The target is a cyclase from Oceanospirillum, or possibly one domain of it.

Target sequence: MAMFVVNHKVNDFSTWKLVYDAHQATRNKFGIHDHFVIQSENDPNDVTIIGEGTEQHLRAFLASDELLNAMHSAGVIGEPKVIVGEDCL

Starting nanobody, numbered sequentially along the chain: QVQLVESGGGSVQAGGSLRLSCAASGRTDTIVAVAWFRQAPGKERENVAVIRRSSGSTYYAESVKGRFTISRDNAKNTVYLQMNSLKPEDTAVYYCAAQFLWFDDPTNPENYSYWGQGTQVTVSS

Co-folded model of the target and the binder:
């Protein structure tokens, strides 16, 4: 089981959140389970998502056209950053 | 969503040079990094070089440092790999790849969403 942290900017959080929530069925198909969606206190459009999945499914999802399309529809901008790793607690 | 087409492969004598090109089309604005990978027969794909869109910063595998240069033209839709001082060990199929997320390990081929068809480079003694 791998953990992921994704950070990116969005044009508008409320618009992004609607698309993100609508994308839940696709994440479920890949076995991706989000745990947290965090807005930066300094910028409500600076968003961090933390979740988990098997490493194989997570990497397939993170490289997928489905995610790219969802990010475009949701108004993700700039350079999304990703860490994939293990929970050390 | 992004198409990548490699060109510039071929056969060359050891010590020679080749320049590979990777032309991108489609949603090229989504690309955050372009990399070159290579695969020799019976071996796994290995990263050769990476260029990051936002900073222009580059990474090179130790085996090619000082001999290969990754670069991007002003049109920003084509990435090059200049290969100098070629050795027989550089013989491989070379692949261009692009990612739309910036991973903190940009050398892992599993992090790349889009791949070209590959171009053969053969370096003879």
């Amino acid at each position: 089981m791998a953990m992921f942290v994704v950070n990116h900017k969005v044009n508008d959080f409320s618009t992004w959140k609607l698309v993100y929530d609508a994308h839940q069925a696709t994440r479920n198909k890949f076995g991706i389970h989000d745990h947290f969606v965090i807005q930066s206190e300094n910028d409500p459009n600076d968003v961090t998502i933390i979740g988990e999945g098997t490493e194989q499914h997570l990497r397939a999802f993170l490289a997928s056209d489905e995610l790219l399309n969802a990010m475009h529809s949701a108004g993700v901008i700039g350079e999304p950053k990703v860490i994939v790793g293990e929970d050390c607690l | 969503q992004v198409q990548l087409v490699e060109s510039g492969g071929g056969s060359v004598q050891a010590g020679g040079s080749l320049r590979l090109s990777c032309a991108a089309s489609g949603r090229t604005d989504t690309i955050v990094a372009v990399a070159w990978f290579r695969q020799a027969p019976g071996k796994e794909r290995e990263n050769v070089a990476v260029i990051r869109r936002s900073s222009g910063s580059t990474y090179y595998a130790e085996s090619v440092k000082g001999r290969f240069t990754i670069s991007r033209d002003n049109a920003k839709n084509t990435v090059y790999l200049q290969m100098n001082s070629l050795k027989p060990e550089d013989t491989a199929v070379y692949y261009c790849a692009a990612q739309f997320l910036w991973f903190d390990d940009p050398t892992n081929p599993e992090n790349y969403s889009y791949w070209g068809q590959g171009t053969q480079v053969t370096v003879s003694s």

All structures and changes in binding described here come from computation, not measurement.

## Mutant 1

The nanobody's CDR3 gets threonine in place of Asp104 and isoleucine in place of Ser113. Asp104 makes a backbone hydrogen bond with the target's Val82 and rests against its Ile83, while Ser113 touches the target's Ala63 and hydrogen-bonds to its backbone. How does this pair compare with the starting design?

Result: The mutant is a much poorer predicted binder and cannot be placed reliably on the target. Both new side chains branch close to the backbone and may crowd the loop, but either could be responsible.

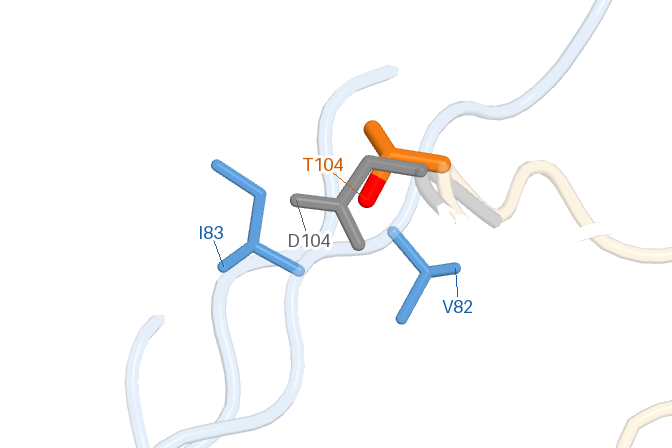
Thr104 in place of Asp, overlaid on the earlier pose near the target's Val82 and Ile83, with the old side chain gray, the new one orange and target residues blue. Only one of the repeated predictions is pictured each time, with dashes for its possible hydrogen bonds; the discussion ignores those that don't recur across predictions.

## Mutant 2

The starting design, still the running best, receives glycine in place of Asp104 and glutamate in place of Ser113. These positions meet the target's Val82 and Ile83, and its Ala63, respectively. What follows from moving the negative charge along the loop?

Result: The change is computed to be strongly unfavorable, and no trustworthy pose emerges. Glycine may loosen the loop, or glutamate may fit badly against the target's helix.

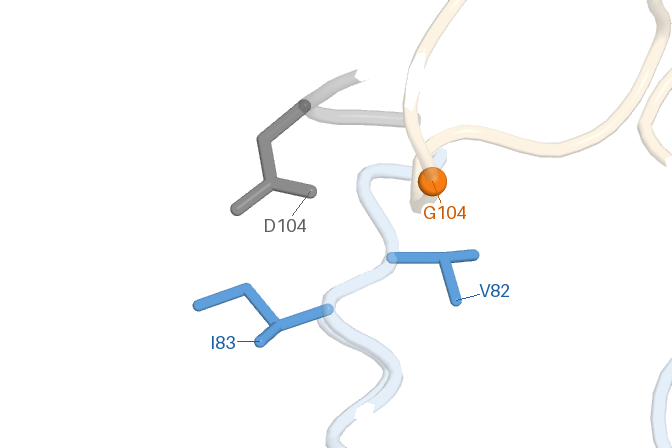
Gly104 in place of Asp, overlaid on the earlier pose beside the target's Val82 and Ile83.

## Mutant 3

This mutant has alanine in place of Arg27 (CDR1), threonine in place of Ser54 (CDR2) and methionine in place of Phe100 (CDR3). On the target, Arg27 hydrogen-bonds to Asn69 and touches His72, Ser54 hydrogen-bonds to Glu79, and Phe100 lies against Ala63, Leu67 and Leu68. What does changing all three loops do?

Result: The modelled interaction gets far weaker, leaving the binding position uncertain. Losing a rigid ring from a hydrophobic patch is a plausible cause, though the other substitutions may contribute.

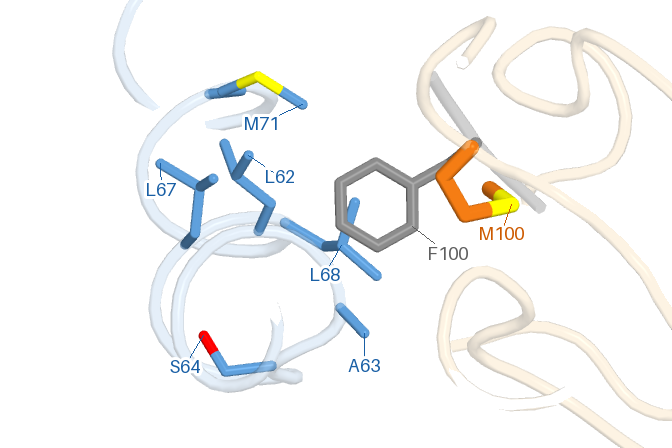
Met100 in place of Phe, among the target's Ala63, Leu67, Leu68 and Met71.

## Mutant 4

The only substitution is glycine in place of Ser113, which touches the target's Ala63 and hydrogen-bonds to its backbone. What happens when this side chain is removed?

Result: This is a poorer predicted binder than the running best. Gly113 only grazes Ala63, and the missing hydrogen bond is the likely cost.

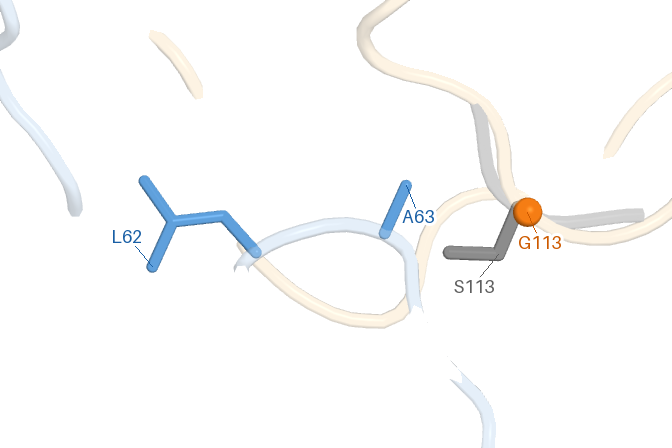
Gly113 in place of Ser, next to the target's Leu62 and Ala63.

## Mutant 5

CDR3 takes tryptophan in place of Phe103, tyrosine in place of Asp104 and tryptophan in place of Asn108. On the target, Phe103 nestles against Leu62, Val82 and Val84, Asp104 meets Val82 and Ile83, and Asn108 just brushes Arg59. How do the larger aromatic side chains fare?

Result: Together they are computed to be very unfavorable, with no dependable model of the complex. The added bulk may keep the loop from lying along the target's strand, though no single substitution can be blamed.

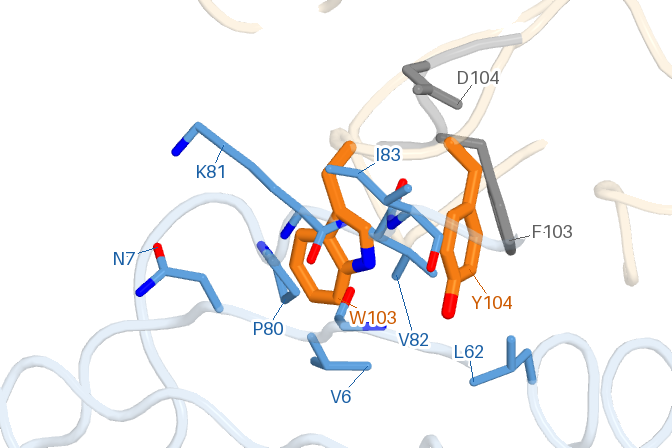
Trp103 and Tyr104 in place of Phe and Asp, overlaid on the earlier pose near the target's Leu62, Val82 and Ile83.

## Mutant 6

Here the nanobody carries histidine in place of Arg52 in CDR2 and tryptophan in place of Asp104. Arg52 forms a salt bridge with the target's Glu79, and Asp104 lies along its Val82 and Ile83. Which way does predicted binding move?

Result: The modelled interaction weakens sharply, and the pose is unresolved. Histidine, shorter and mostly neutral, is unlikely to keep the salt bridge. Replacing Asp104 is equally suspect, since every mutant lacking it so far has lost a reliable pose.

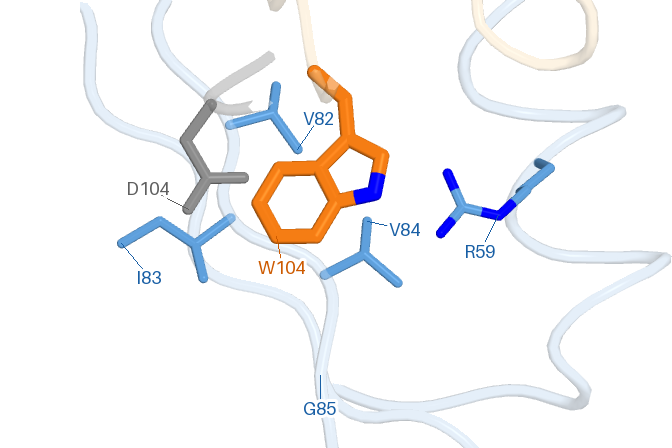
Trp104 in place of Asp, overlaid on the earlier pose near the target's Arg59, Val82 and Ile83.

## Mutant 7

The end of CDR3 gets phenylalanine in place of Tyr112 and lysine in place of Tyr114. Tyr112 scarcely reaches the target's Ala63, while Tyr114 hydrogen-bonds to its Asp65. What is the effect of exchanging both tyrosines?

Result: Predicted binding is essentially unchanged, so the running best stays. Lys114 forms a salt bridge with Asp65, and Phe112 makes no lasting contact. Any benefit may be offset elsewhere, as the nanobody's Phe100 slips off the target's Ala63 and Leu67, and its Phe103 off Val84.

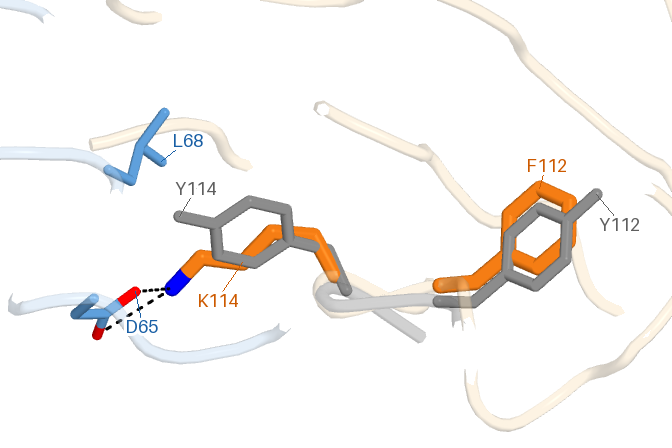
Lys114 and Phe112 in place of tyrosines, with the target's Asp65 and Leu68.

## Mutant 8

This mutant has only lysine in place of Phe100, whose ring sits against the target's Ala63, Leu67 and Leu68. How does a long, charged side chain compare?

Result: It makes a far poorer predicted binder, with no convincing placement on the target. The nonpolar patch probably suits a flat ring and offers little compensation for burying a charge.

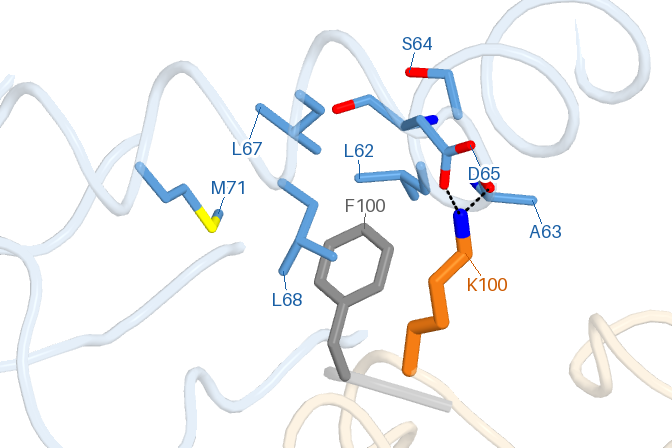
Lys100 in place of Phe, near the target's Ala63, Leu67 and Leu68.

## Mutant 9

CDR1 receives serine in place of Asp29, which has no consistent contact with the target. Does this position matter?

Result: The substitution is computed to be unfavorable. Ser29 makes no consistent contact either, so the contacts do not explain the loss.

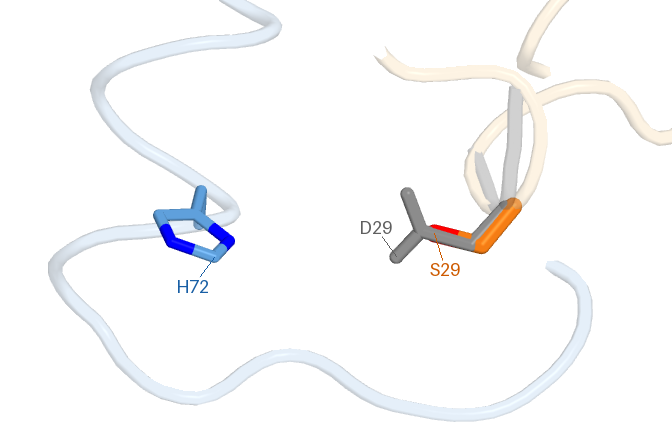
Ser29 in place of Asp, with the target's His72.

## Mutant 10

The substitutions are serine in place of Thr30 in CDR1, and aspartate in place of Asn111 and glycine in place of Ser113 in CDR3. On the target, Thr30 touches Leu68, Asn111 hydrogen-bonds to Arg59, and Ser113 hydrogen-bonds to the backbone of Ala63. What is their combined effect?

Result: The modelled interaction gets stronger, and this mutant becomes the running best. Asp111 forms a salt bridge with Arg59, while Ser30 skims Leu68 and His72, and Gly113 skims Ala63. The nanobody's Gln1 trades its hydrogen bond to the target's Asn69 for a backbone one with Asp65. Its Phe103 loses contact with Val84, and its Asp104 loses the backbone bond to Val82.

Since Gly113 alone was unfavorable, the new charge pair is the likeliest source of the gain, but no mutant isolates it.

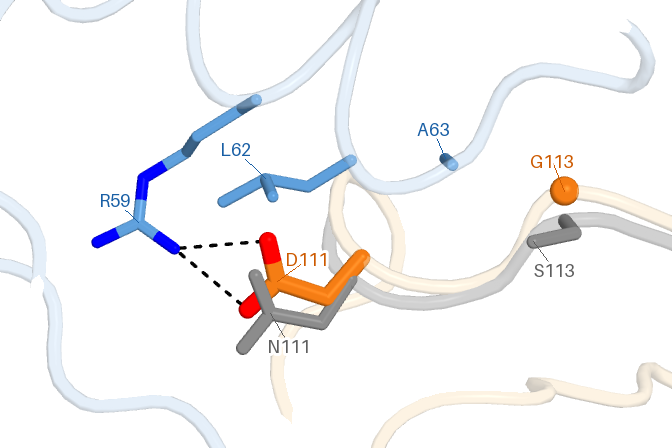
Asp111 and Gly113 in place of Asn and Ser, with the target's Arg59, Leu62 and Ala63.

## Mutant 11

The new running best receives threonine in place of Leu101. This CDR3 leucine sits between the target's helical residues Leu62 and Met71 and its Pro80 and Val82. What does a smaller, more polar residue do here?

Result: The swap is computed to be highly unfavorable, and the pose becomes unreliable. Threonine probably underfills the pocket while bringing a hydroxyl into greasy surroundings.

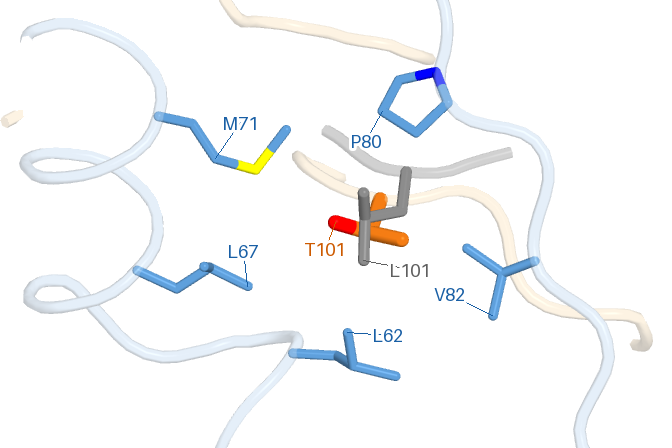
Thr101 in place of Leu, surrounded by the target's Leu62, Met71, Pro80 and Val82.

## Mutant 12

Next comes tryptophan in place of Phe100, which in the running best contacts the target's Ala63, Ser64, Leu67, Leu68 and Met71. How does a larger ring suit this patch?

Result: The mutant is a much poorer predicted binder. Trp100 hydrogen-bonds to the backbone of the target's Leu62 and keeps most of the old contacts, but loses Leu67. Elsewhere, the nanobody's Ser54 gains a backbone hydrogen bond with Glu79, while its Trp102 leaves Glu79 and its Gln1 loses the bond to Asp65. Taken with the lysine result, this suggests that the site selects for shape as well as hydrophobicity.

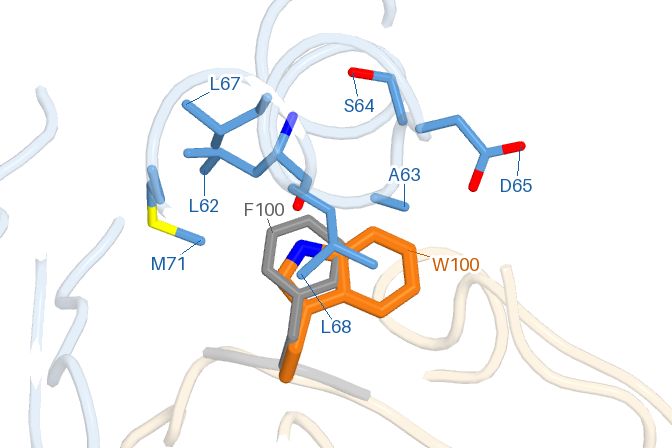
Trp100 in place of Phe, with the target's Leu62, Ala63, Leu67, Leu68 and Met71.

## Mutant 13

CDR3 takes arginine in place of Asn108, which makes only glancing contact with the target's Arg59. What comes of putting one arginine near another?

Result: The substitution is computed to be favorable and joins the running best. Arg108 lies against Arg59 and forms a salt bridge with the target's Glu55. Arginines can stack despite their like charges, and here the added contact and the acidic partner appear to outweigh the repulsion.

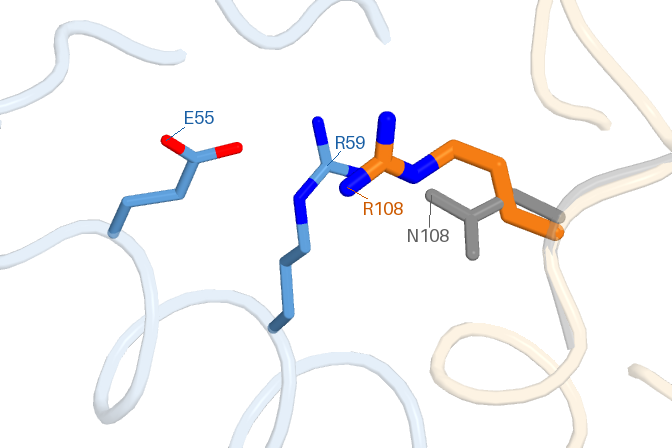
Arg108 in place of Asn, beside the target's Glu55 and Arg59.

## Mutant 14

This mutant has glutamate in place of Asp111, the salt-bridge partner of the target's Arg59. What difference does one more methylene make?

Result: The modelled interaction gets much weaker. Glu111 still pairs with Arg59, and the nanobody's Phe100 even gains contact with the target's Leu62, so the contacts do not account for the drop. The longer side chain may fit the loop less comfortably.

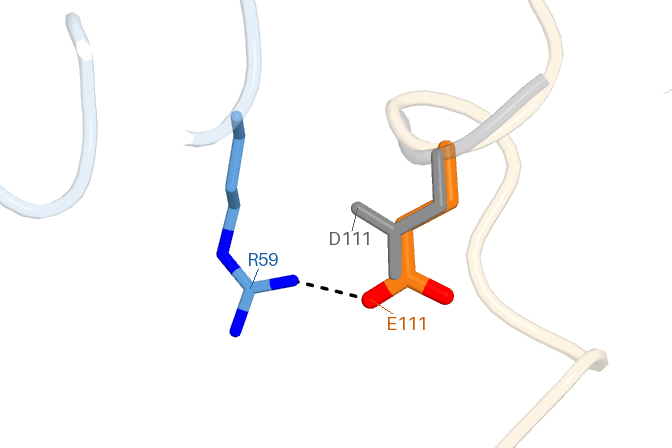
Glu111 in place of Asp, with the target's Arg59.

## Mutant 15

The nanobody gets aspartate in place of Ser55 in CDR2 and serine in place of Gln99 in CDR3. Neither original residue touches the target consistently. Do such changes affect predicted binding?

Result: This is a better predicted binder, and both substitutions are carried forward. Neither new residue makes a steady contact, but the nanobody's Gln1 now touches the target's Leu68, its Phe103 regains Val84, and its Asp104 recovers the backbone bond to Val82. One or both substitutions may help the loops settle into place.

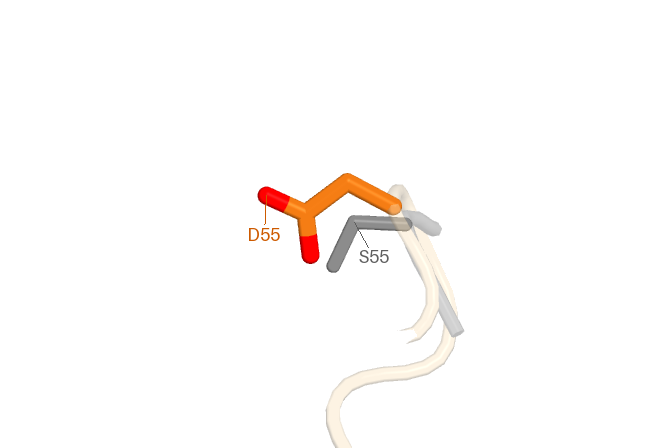
Asp55 in place of Ser, with no target residue near enough to draw.

## Mutant 16

The substitution is tyrosine in place of Phe103, which rests on the target's Leu62, Val82 and Val84. What does the added hydroxyl do?

Result: The modelled interaction stays about level, and the running best keeps phenylalanine. Tyr103 retains Val82 but loses Leu62 and Val84, suggesting some latitude in how this ring sits.

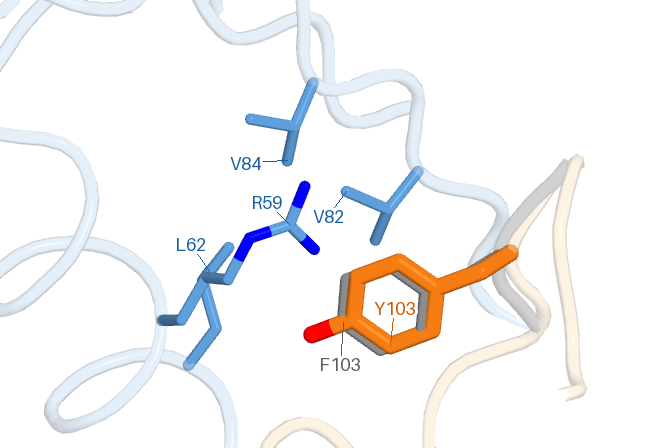
Tyr103 in place of Phe, near the target's Leu62, Val82 and Val84.

## Mutant 17

CDR1 has leucine in place of Arg27, which lies against the target's Leu68 and His72 and hydrogen-bonds to its Asn69. How does an uncharged side chain compare?

Result: The substitution is computed to be roughly neutral and is not kept. Leu27 preserves the contacts with Leu68 and His72 but not the hydrogen bond. The nanobody's Gln1 also lets go of Leu68 and Asn69, and its Glu110 no longer leans on the target's Arg59. These contacts appear dispensable, and packing may be most of what position 27 supplies.

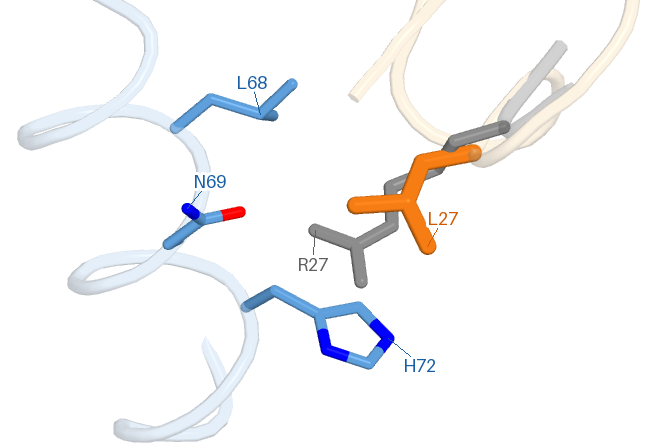
Leu27 in place of Arg, with the target's Leu68, Asn69 and His72.

## Mutant 18

This mutant combines tyrosine in place of Val32 in CDR1 with valine in place of Phe100 and methionine in place of Gly113 in CDR3. On the target, Val32 touches Glu79, Phe100 covers the patch around Leu67 and Leu68, and Gly113 grazes Ala63. How does redistributing the bulk turn out?

Result: It gives a poorer predicted binder. Tyr32 contacts the target's Gly78, Glu79 and Pro80 and hydrogen-bonds to the Gly78 backbone, while Met113 settles against Ala63. However, Val100 reaches only Leu68, the nanobody's Gln1 and Arg27 both leave Leu68, and Arg27 loses its bond to Asn69. The reduced coverage of the helix plausibly outweighs the new contacts, though the individual effects cannot be separated.

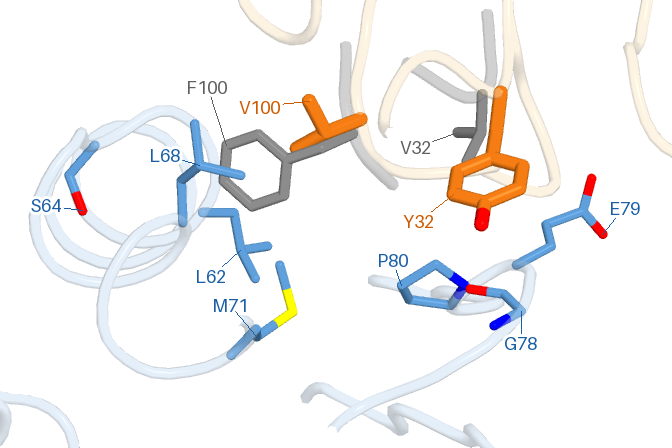
Val100 and Tyr32 in place of Phe and Val, with the target's Leu68, Gly78, Glu79 and Pro80.

## Mutant 19

CDR3 receives methionine in place of Asp104, aspartate in place of Arg108 and tryptophan in place of Tyr114. On the target, Asp104 meets Val82 and Ile83, Arg108 lies against Arg59, and Tyr114 hydrogen-bonds to Asp65 and touches Leu68. What do these substitutions do together?

Result: They are computed to be severely unfavorable, and no credible pose is found, so the running best stands. Asp108 could attract the target's Arg59 but repel its Glu55. The loss of Asp104 is again a suspect, although it is never changed alone.

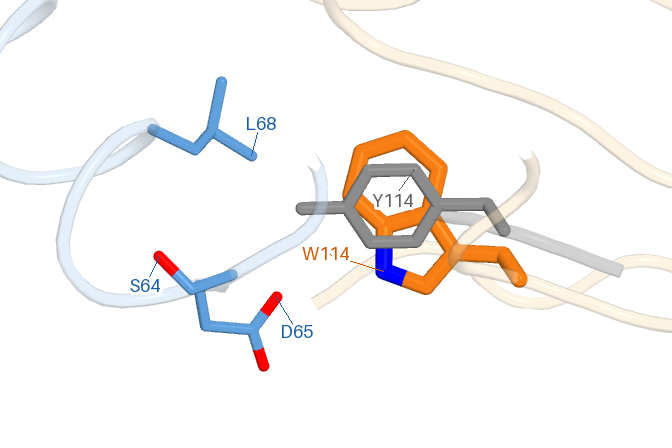
Trp114 in place of Tyr, near the target's Ser64, Asp65 and Leu68.

## The final design

The best design overall is mutant 15, which carries Ser30, Asp55, Ser99, Arg108, Asp111 and Gly113. It is a far better predicted binder than the starting nanobody, and its interface is modelled with confidence.

Final sequence: QVQLVESGGGSVQAGGSLRLSCAASGRTDSIVAVAWFRQAPGKERENVAVIRRSDGSTYYAESVKGRFTISRDNAKNTVYLQMNSLKPEDTAVYYCAASFLWFDDPTRPEDYGYWGQGTQVTVSS

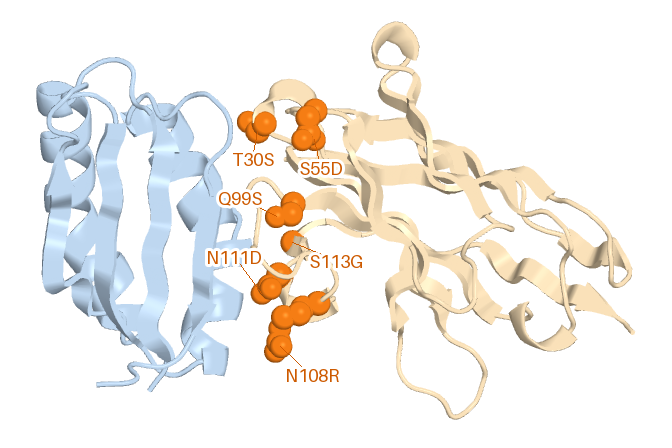
The whole final complex, with the target pale blue, the nanobody pale orange and side chains that differ from the start shown as orange spheres.

## What this target wants

The predictions favor a hydrophobic CDR3 core spanning the target's helix and neighboring strand. The binder's Phe100 covers the target's Ala63, Leu67, Leu68 and Met71, and its Leu101 fills the pocket between Leu62, Met71, Pro80 and Val82. Lysine or tryptophan at 100 and threonine at 101 are each computed to be very costly. Position 103 accepts phenylalanine or tyrosine. The binder's Trp102 and Asp104 hydrogen-bond backbone to backbone with the target's Pro80 and Val82. Keeping Asp104 is prudent, because every mutant replacing it fares far worse, though always alongside other changes.

Around this core, the predictions favor well-placed polar partners. The target's Arg59 is met by Arg108 and by a short acid at 111, where glutamate should be avoided. The salt bridge from Arg108 to the target's Glu55 is absent from the final model, so it may be inessential. The binder's Arg52 and Ser54 engage the target's Glu79, and its Tyr114 engages Asp65, though none is tested alone.

Position 27 tolerates leucine as well as arginine. Residues without steady contacts also deserve care: the predictions prefer aspartate to serine at 29 and favor Asp55 together with Ser99. Above all, they discourage disturbing the fit of Phe100 and Leu101, even in exchange for a new hydrogen bond.